# Fitting an antibody to the loops of an AraC-type domain

An arginine projects from a loop near the end of the target, an AraC-type arabinose-binding/dimerisation domain-containing protein from Actinomycetes. The binder modelled against it is an antibody Fv with two chains, VH and VL. Every structure and binding effect described here is computed, and none has been measured.

Target sequence: MKKTIPLDEGTDLVAKKMVGTGGTPFPRHSASHESVLVMVDGSCTITFPHVVRELQTGDTFIVPAHEVHQVVGTPDFAAVHVMPKNIRFAFTA

Starting design: VH: EVQLVESGGGLVQPGRSLRLSCTASGFTFSDYRMDWVRQAPGKGLEWVAEIQNEDADYHTEYAESVKGRFTISRDDSKSIVYLQMNSLRTEDTALYYCTRENTVESDGKYYQYMDVWGKGTTVTVSS VL: DIQMTQSPSSVSASVGDRVTITCRASQSISKYLNWYQQKPGKAPKLLIYKASTLHSGVPSRFSGSGSGTDFTLTISSLQPEDFASYFCQQSYSAPLTFGGGTKVEME

Backbone model:
Amino acid sequence: MKKTIPLDEGTDLVAKKMVGTGGTPFPRHSASHESVLVMVDGSCTITFPHVVRELQTGDTFIVPAHEVHQVVGTPDFAAVHVMPKNIRFAFTA
Amino acid sequence: EVQLVESGGGLVQPGRSLRLSCTASGFTFSDYRMDWVRQAPGKGLEWVAEIQNEDADYHTEYAESVKGRFTISRDDSKSIVYLQMNSLRTEDTALYYCTRENTVESDGKYYQYMDVWGKGTTVTVSS
Amino acid sequence: DIQMTQSPSSVSASVGDRVTITCRASQSISKYLNWYQQKPGKAPKLLIYKASTLHSGVPSRFSGSGSGTDFTLTISSLQPEDFASYFCQQSYSAPLTFGGGTKVEME
Repeated sequence: MKKTIPLDEGTDLVAKKMVGTGGTPFPRHSASHESVLVMVDGSCTITFPHVVRELQTGDTFIVPAHEVHQVVGTPDFAAVHVMPKNIRFAFTA
Repeated sequence: EVQLVESGGGLVQPGRSLRLSCTASGFTFSDYRMDWVRQAPGKGLEWVAEIQNEDADYHTEYAESVKGRFTISRDDSKSIVYLQMNSLRTEDTALYYCTRENTVESDGKYYQYMDVWGKGTTVTVSS
Repeated sequence: DIQMTQSPSSVSASVGDRVTITCRASQSISKYLNWYQQKPGKAPKLLIYKASTLHSGVPSRFSGSGSGTDFTLTISSLQPEDFASYFCQQSYSAPLTFGGGTKVEME
């Protein structure tokens, strides 16, 4: 299972909670802006074109702009994702 | 044949509203982002609004000049994108184009471009 | 917002001339730059995406170059059907923005 839960929204920033269980992958995508991923429970991998990053509870990671990536729990995780309100996501058809 | 056909333009007084429609055919509409781009008489191109597809939760963006007055929306079951234009001003006078954004992946990045354009529908805002 | 400054605003040229149009972004946009052609009374059409990749069906006399902030569209030998207006457009972030356009007209 995977879900994204709204947390808070300001003038410039949005915060959401990501929850993944059973290794269910989040969609592969890119974003127009950097964002911050803060691991609050469990563990995950984030796969980029040239590297795989492993994240554990307590890790803070800057997701780079315009890089296609995919987040997968190993097997379960929760994270807070903070992003600019005008962030533009891209997915394949 | 891939096609976009705009409708709903006309002559209106300032302060009034219009709703533009763009009917898409010849492709899987629900897979694509859609935009409105306008061109005032004798002027350049101005992006107005974007609506993303379901994968991006139908996220919308607007040019600063139209925020709070215009609303872009879509109906994937009918393959139609709309532009609701409220509180129209003379500066909104333009030919309004509906566009399709295509996406390609290259070197781990997604690139987008407007590969299909309609013929446009004319909006004239005048006293 | 990312401002796109296009120059020149117009150019007078003859068939066979080499025409160069430039576009400058107010911040780096990597290769997220597209070029469109618009003939009088017609909708724009895509020429080039990703700074330098020709769209399907576009003649090879058109080429694009650049990355970061400075971009160039070149027509190597101008043909009669190339008299038109040309617009660059960034797709790096919203709001999407166009350059002011360049009108290529017959001398």

Numbering is sequential along each chain, rather than by an antibody scheme. Binder residues carry VH or VL, and all others belong to the target.

At the start, the arginine, R88, forms salt bridges with VH E50 and VH E101. Beyond it, the tail from F89 to A93 lies against the VH loops, while H66 meets two VL tyrosines. Each step edits the parent, meaning the best design so far.

## The VH loops along R88 and the tail

VH Y110, in CDR-H3, hydrogen-bonds to R28 and rests against H29, V68, A90, F91 and T92. What happens when VH Y110→F removes its hydroxyl? The edit is predicted to be tolerated, with about the same score, and the parent stays. The ring keeps its neighbours, while the R28 bond and a contact between VH D31 and A93 disappear. The ring probably matters more than the hydroxyl.

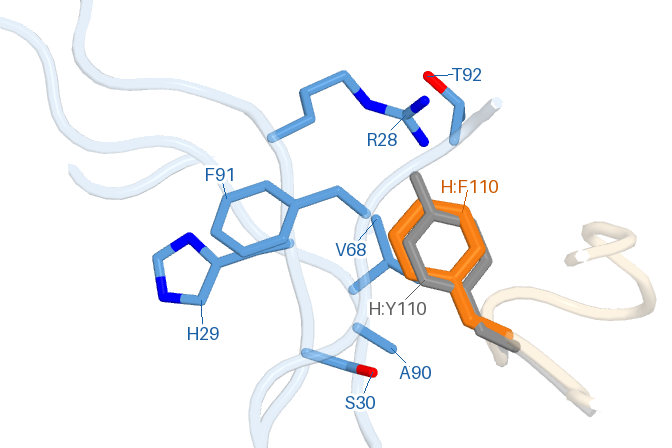
VH Y110→F is shown with the old side chain in gray, the new one in orange, and target residues including R28, V68 and F91 in blue. Dashes in these pictures mark polar contacts in a single prediction; only those that persist from model to model count as bonds in the text.

VH R33, in CDR-H1, hydrogen-bonds to the backbone of F89 but sits near the like charge of R88. How does the uncharged ring of VH R33→W fare? It scores below the parent and is dropped. No reliable pose emerges, so one can only infer that the lost bond or the added bulk outweighs any relief from repulsion.

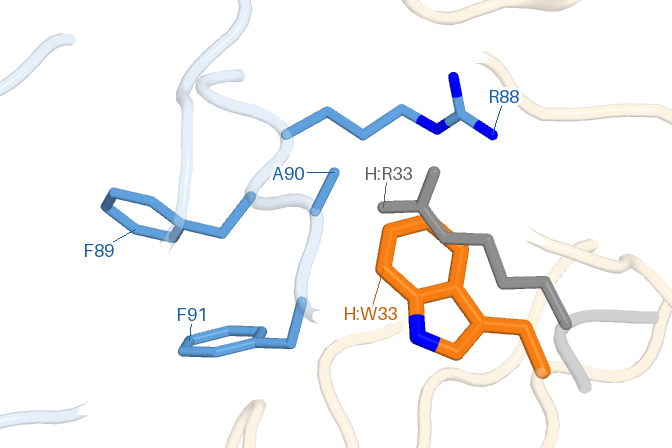
VH R33→W is shown with target R88, F89, A90 and F91.

VH T103, in CDR-H3, only grazes F91. What does an aromatic side chain do here, in VH T103→Y? Computed binding goes down sharply, and threonine stays. The complex cannot be placed with confidence. Perhaps there is no room for tyrosine, since a light contact need not mean an empty pocket.

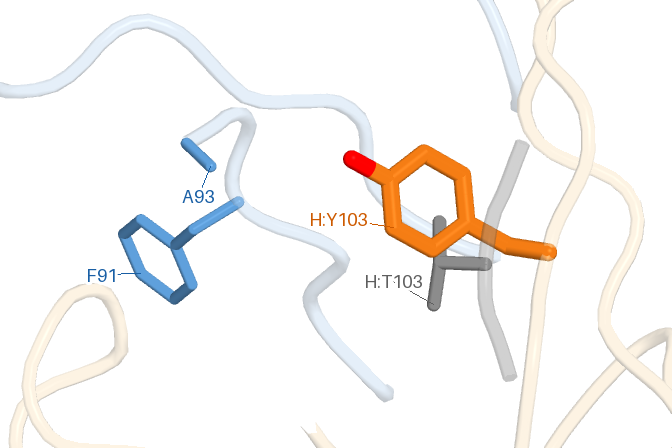
VH T103→Y appears with target F91 and A93.

VH E101, also in CDR-H3, pairs with R88. What follows when VH E101→K reverses its charge? The design is predicted to bind far worse and is discarded. Its pose is uncertain, but the likely cause is that attraction to the arginine becomes repulsion.

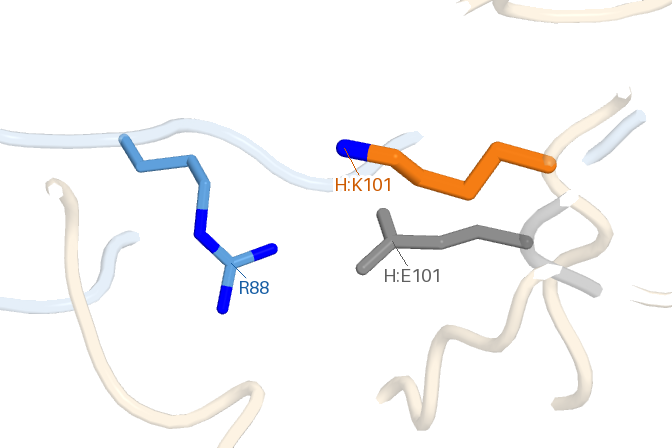
VH E101→K is drawn with target R88.

## Between the tail and the H66–V68 loop

VH D31, in CDR-H1, touches A93, while VL Y92, in CDR-L3, lies against H66 and hydrogen-bonds to it through its own backbone. How do VH D31→I and VL Y92→H perform together? The pair is inferior by the score, and neither is kept. Without a trustworthy pose or separate tests, the loss cannot be assigned to either edit.

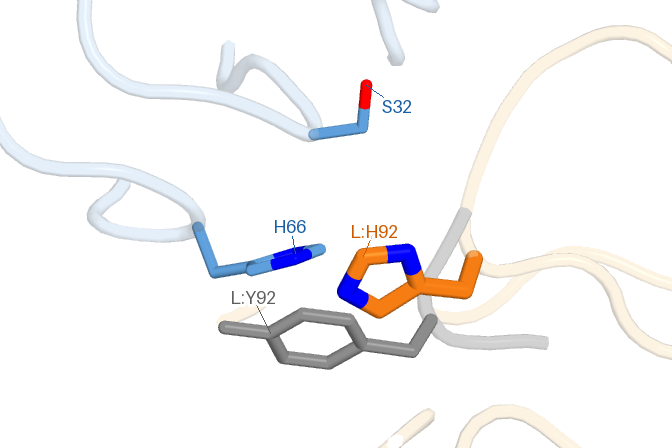
VL Y92→H is shown with target S32 and H66.

VH G108, in CDR-H3, makes a backbone-to-backbone hydrogen bond with V68. What if VH G108→L gives it a side chain? This is predicted to be damaging, so glycine remains. The new contacts are unresolved. Glycine allows close approach and unusual backbone angles, either of which this pairing may need.

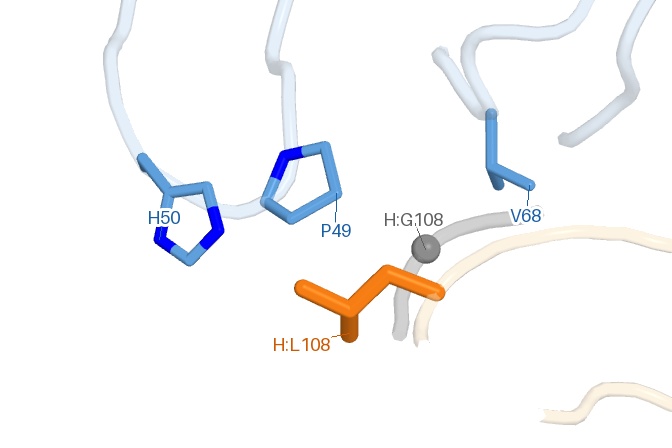
VH G108→L appears with target P49, H50 and V68.

VH D55, in CDR-H2, leans on F91, and the backbone of VL S91, in CDR-L3, hydrogen-bonds to R88. What comes of combining VH D55→S with VL S91→N? Computed binding is essentially unchanged, and the parent is retained. The serine only brushes P27 and F91, while the asparagine hydrogen-bonds to R88. Elsewhere, VH T103 gains contact with T92 and VH D31 leaves A93. Small gains and losses may be cancelling.

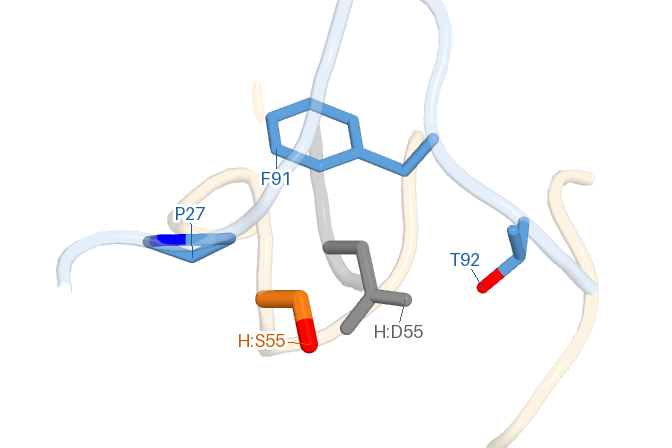
VH D55→S is drawn with target P27, F91 and T92.

VH G108 and VH Y110 both meet V68, one through its backbone and the other through a ring that also covers the tail. How does the site respond to the polar pair VH G108→D and VH Y110→N? The design scores far below the parent and is set aside. It has no dependable pose. Earlier steps suggest that losing either the glycine or the ring could hurt, but this step cannot separate them.

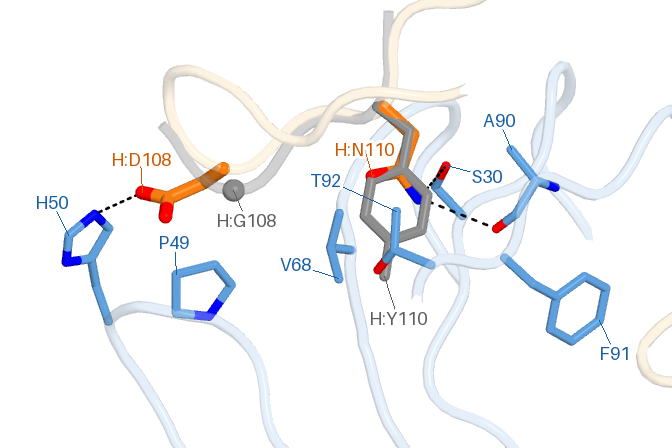
VH G108→D and VH Y110→N are shown with target residues including V68, A90, F91 and T92.

## The VL loops at H66 and R88

VL Y32, in CDR-L1, both presses against H66 and hydrogen-bonds to it. What does removing this hydroxyl with VL Y32→F do? Computed binding goes up, and this design becomes the parent. The ring stays against H66 without the bond, and VH D31 loses its contact with A93. These contacts do not explain the gain, though the hydroxyl may cost more to strip of water than its bond repays.

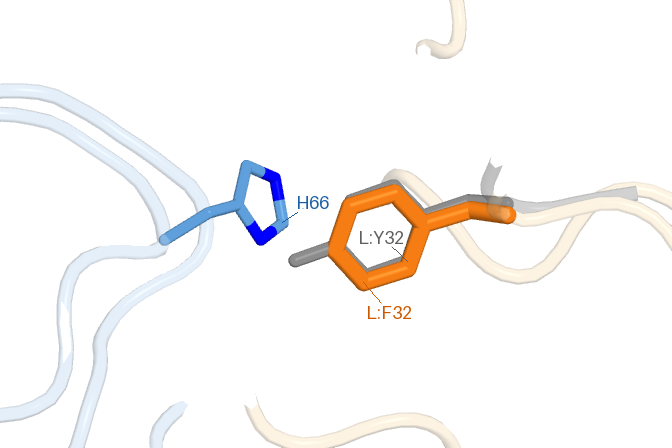
VL Y32→F appears with target H66.

VL S93, in CDR-L3, makes only glancing contact with S32 and H33. How does restricting its backbone with VL S93→P turn out? The design is predicted to bind worse, so serine stays. Proline skims the same residues and R88, and VH D31 regains A93, but neighbouring VL Y92 loses its backbone bond to H66. The proline plausibly bends the loop away from that bond.

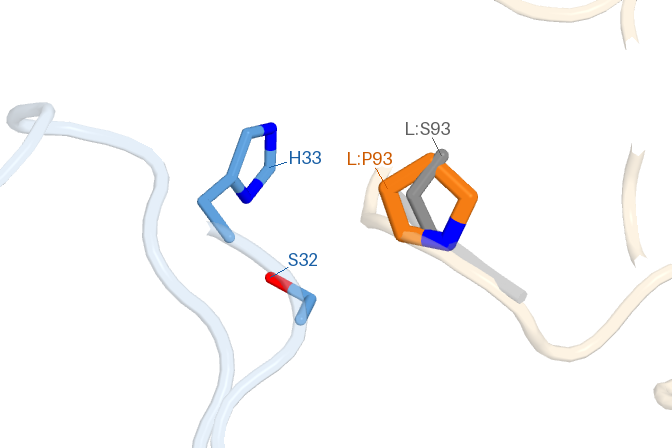
VL S93→P is drawn with target S32 and H33.

The parent's VL F32 rests on H66. What happens when VL F32→Q trades the ring for a flexible amide? It scores below the parent, which keeps phenylalanine. Glutamine scarcely reaches H66, and VH K109 exchanges its salt bridge with E67 for a hydrogen bond to the H66 backbone. Together, the three residues tried here suggest that ring packing counts for more than a polar group.

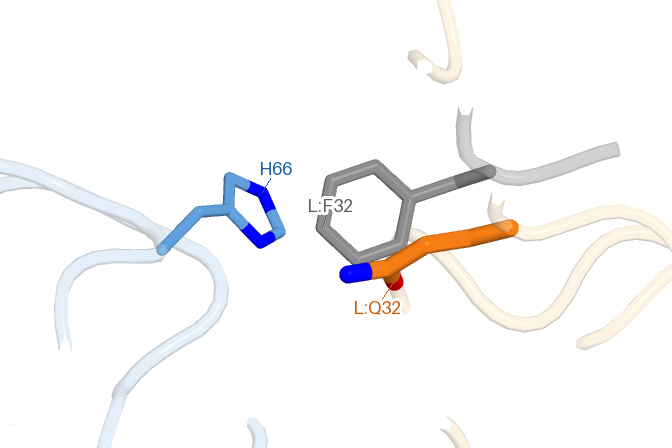
VL F32→Q is shown with target H66.

VL L96, in CDR-L3, lies just within reach of R88. What is the effect of enlarging it with VL L96→W? The edit is predicted to be damaging and is not carried forward. Tryptophan does pack against R88, but the arginine loses its hydrogen bonds with VH Q112 and the VL S91 backbone. The bulk seems to disturb a polar network worth more than the added contact.

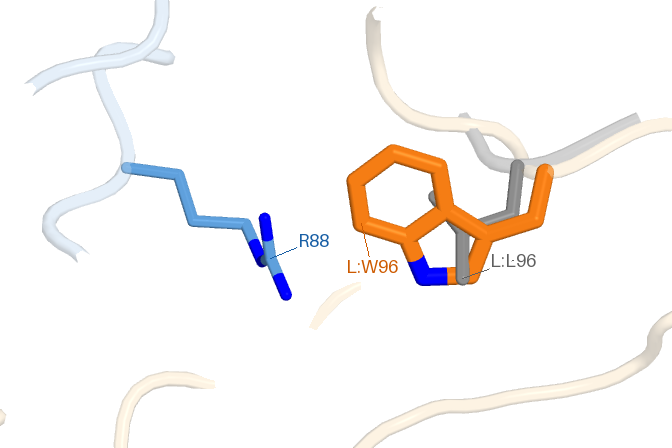
VL L96→W appears with target R88.

## Both chains around R88 and the tail

In the current parent, VH Y110 contacts H29, V68 and A90 through T92, with no bond to R28, and VL S91 offers its backbone to R88. What do VH Y110→F and VL S91→D do together? The pair is superior by the score, and both edits pass into the new parent. The ring packing and the backbone bond persist, so the contacts offer no clear cause. An extra negative charge near R88 may help, especially as VH Y110→F alone makes little difference in the starting design. However, the aspartate is not tested alone, so the credit belongs to the pair.

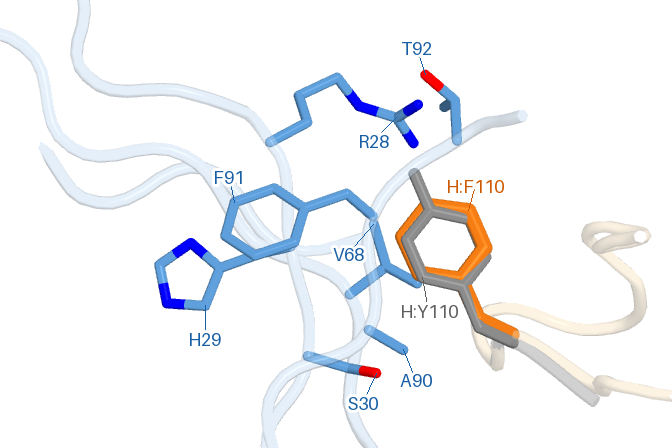
VH Y110→F is drawn with target residues including H29, V68, F91 and T92.

VH N53, in CDR-H2, has only a faint contact with T92. How does a ring fare here, in VH N53→F? It is predicted to be advantageous and joins the parent. Phenylalanine spreads across F91, T92 and A93, although VH Q112 loses its bond to R88. The broader nonpolar contact probably more than covers that loss.

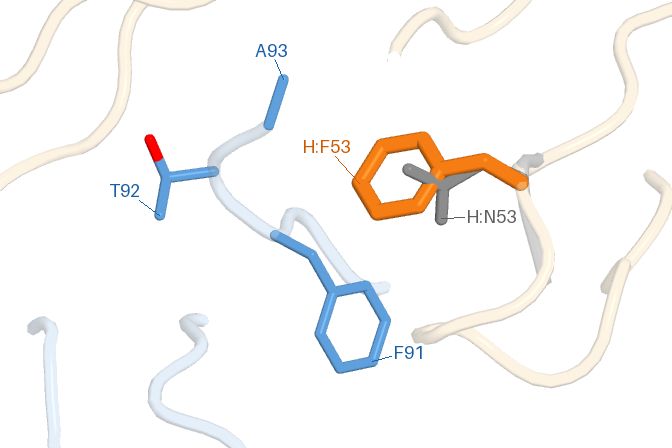
VH N53→F is shown with target F91, T92 and A93.

Next door, VH Q52 hydrogen-bonds to the backbone of F89. What does VH Q52→F bring? Computed binding goes down, and glutamine is retained. The ring settles against F89 and F91, and VH T103 meets T92, but the backbone bond is gone, as is the salt bridge from VH K109 to E67. Here added packing apparently fails to replace specific polar contacts.

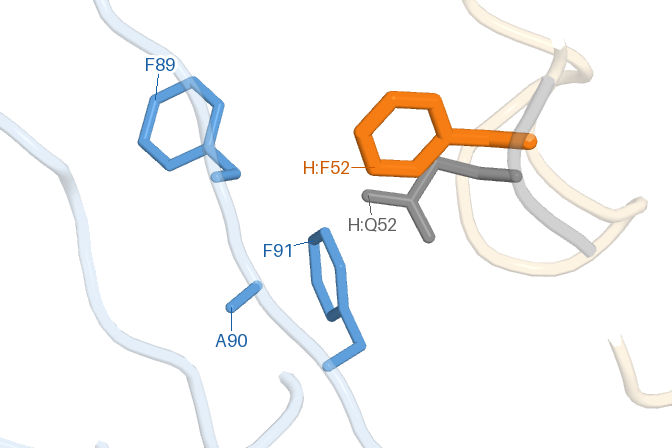
VH Q52→F appears with target F89, A90 and F91.

## The whole interface

The best design carries VH N53→F, VH Y110→F, VL Y32→F and VL S91→D. It scores far above the start, and its interface is predicted with confidence.

Final design: VH: EVQLVESGGGLVQPGRSLRLSCTASGFTFSDYRMDWVRQAPGKGLEWVAEIQFEDADYHTEYAESVKGRFTISRDDSKSIVYLQMNSLRTEDTALYYCTRENTVESDGKFYQYMDVWGKGTTVTVSS VL: DIQMTQSPSSVSASVGDRVTITCRASQSISKFLNWYQQKPGKAPKLLIYKASTLHSGVPSRFSGSGSGTDFTLTISSLQPEDFASYFCQQDYSAPLTFGGGTKVEME

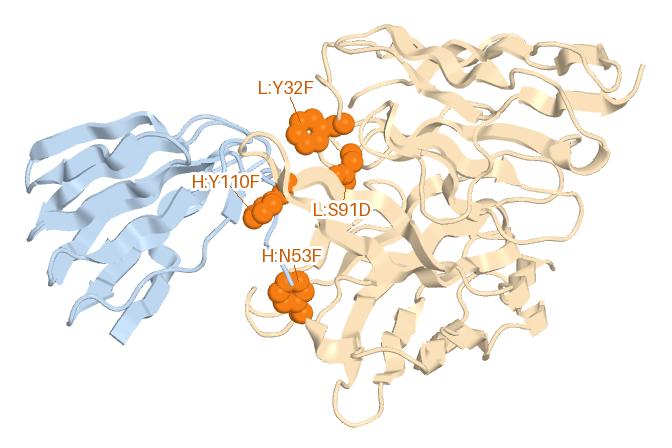
The final complex is shown with the target in pale blue, the binder in pale orange, and side chains that differ from the start as orange spheres.

The predictions favor acidic side chains around R88, which in the final model forms salt bridges with VH E50, VH E101 and VL D91 and lies against the nonpolar VL A94 and VL L96. Further charge pairs, not edited directly, join VH E105 to R28 and VH K109 to E67.

They also favor aromatic rings at VL 32 against H66, at VH 53 along F91 to A93, and at VH 110 between H29, V68 and the tail. Phenylalanine serves at all three. Hydrogen bonds involving backbone appear worth preserving, from VH Q52 to F89, VH G108 to V68, and VL Y92 to H66.

The predictions argue against a positive charge at VH 101, proline at VL 93, glutamine at VL 32, and replacing the glycine at VH 108. Large rings score poorly at VH 33, VH 52, VH 103 and VL 96, so the favored binder places its aromatics selectively and leaves room for the charged partners of R88.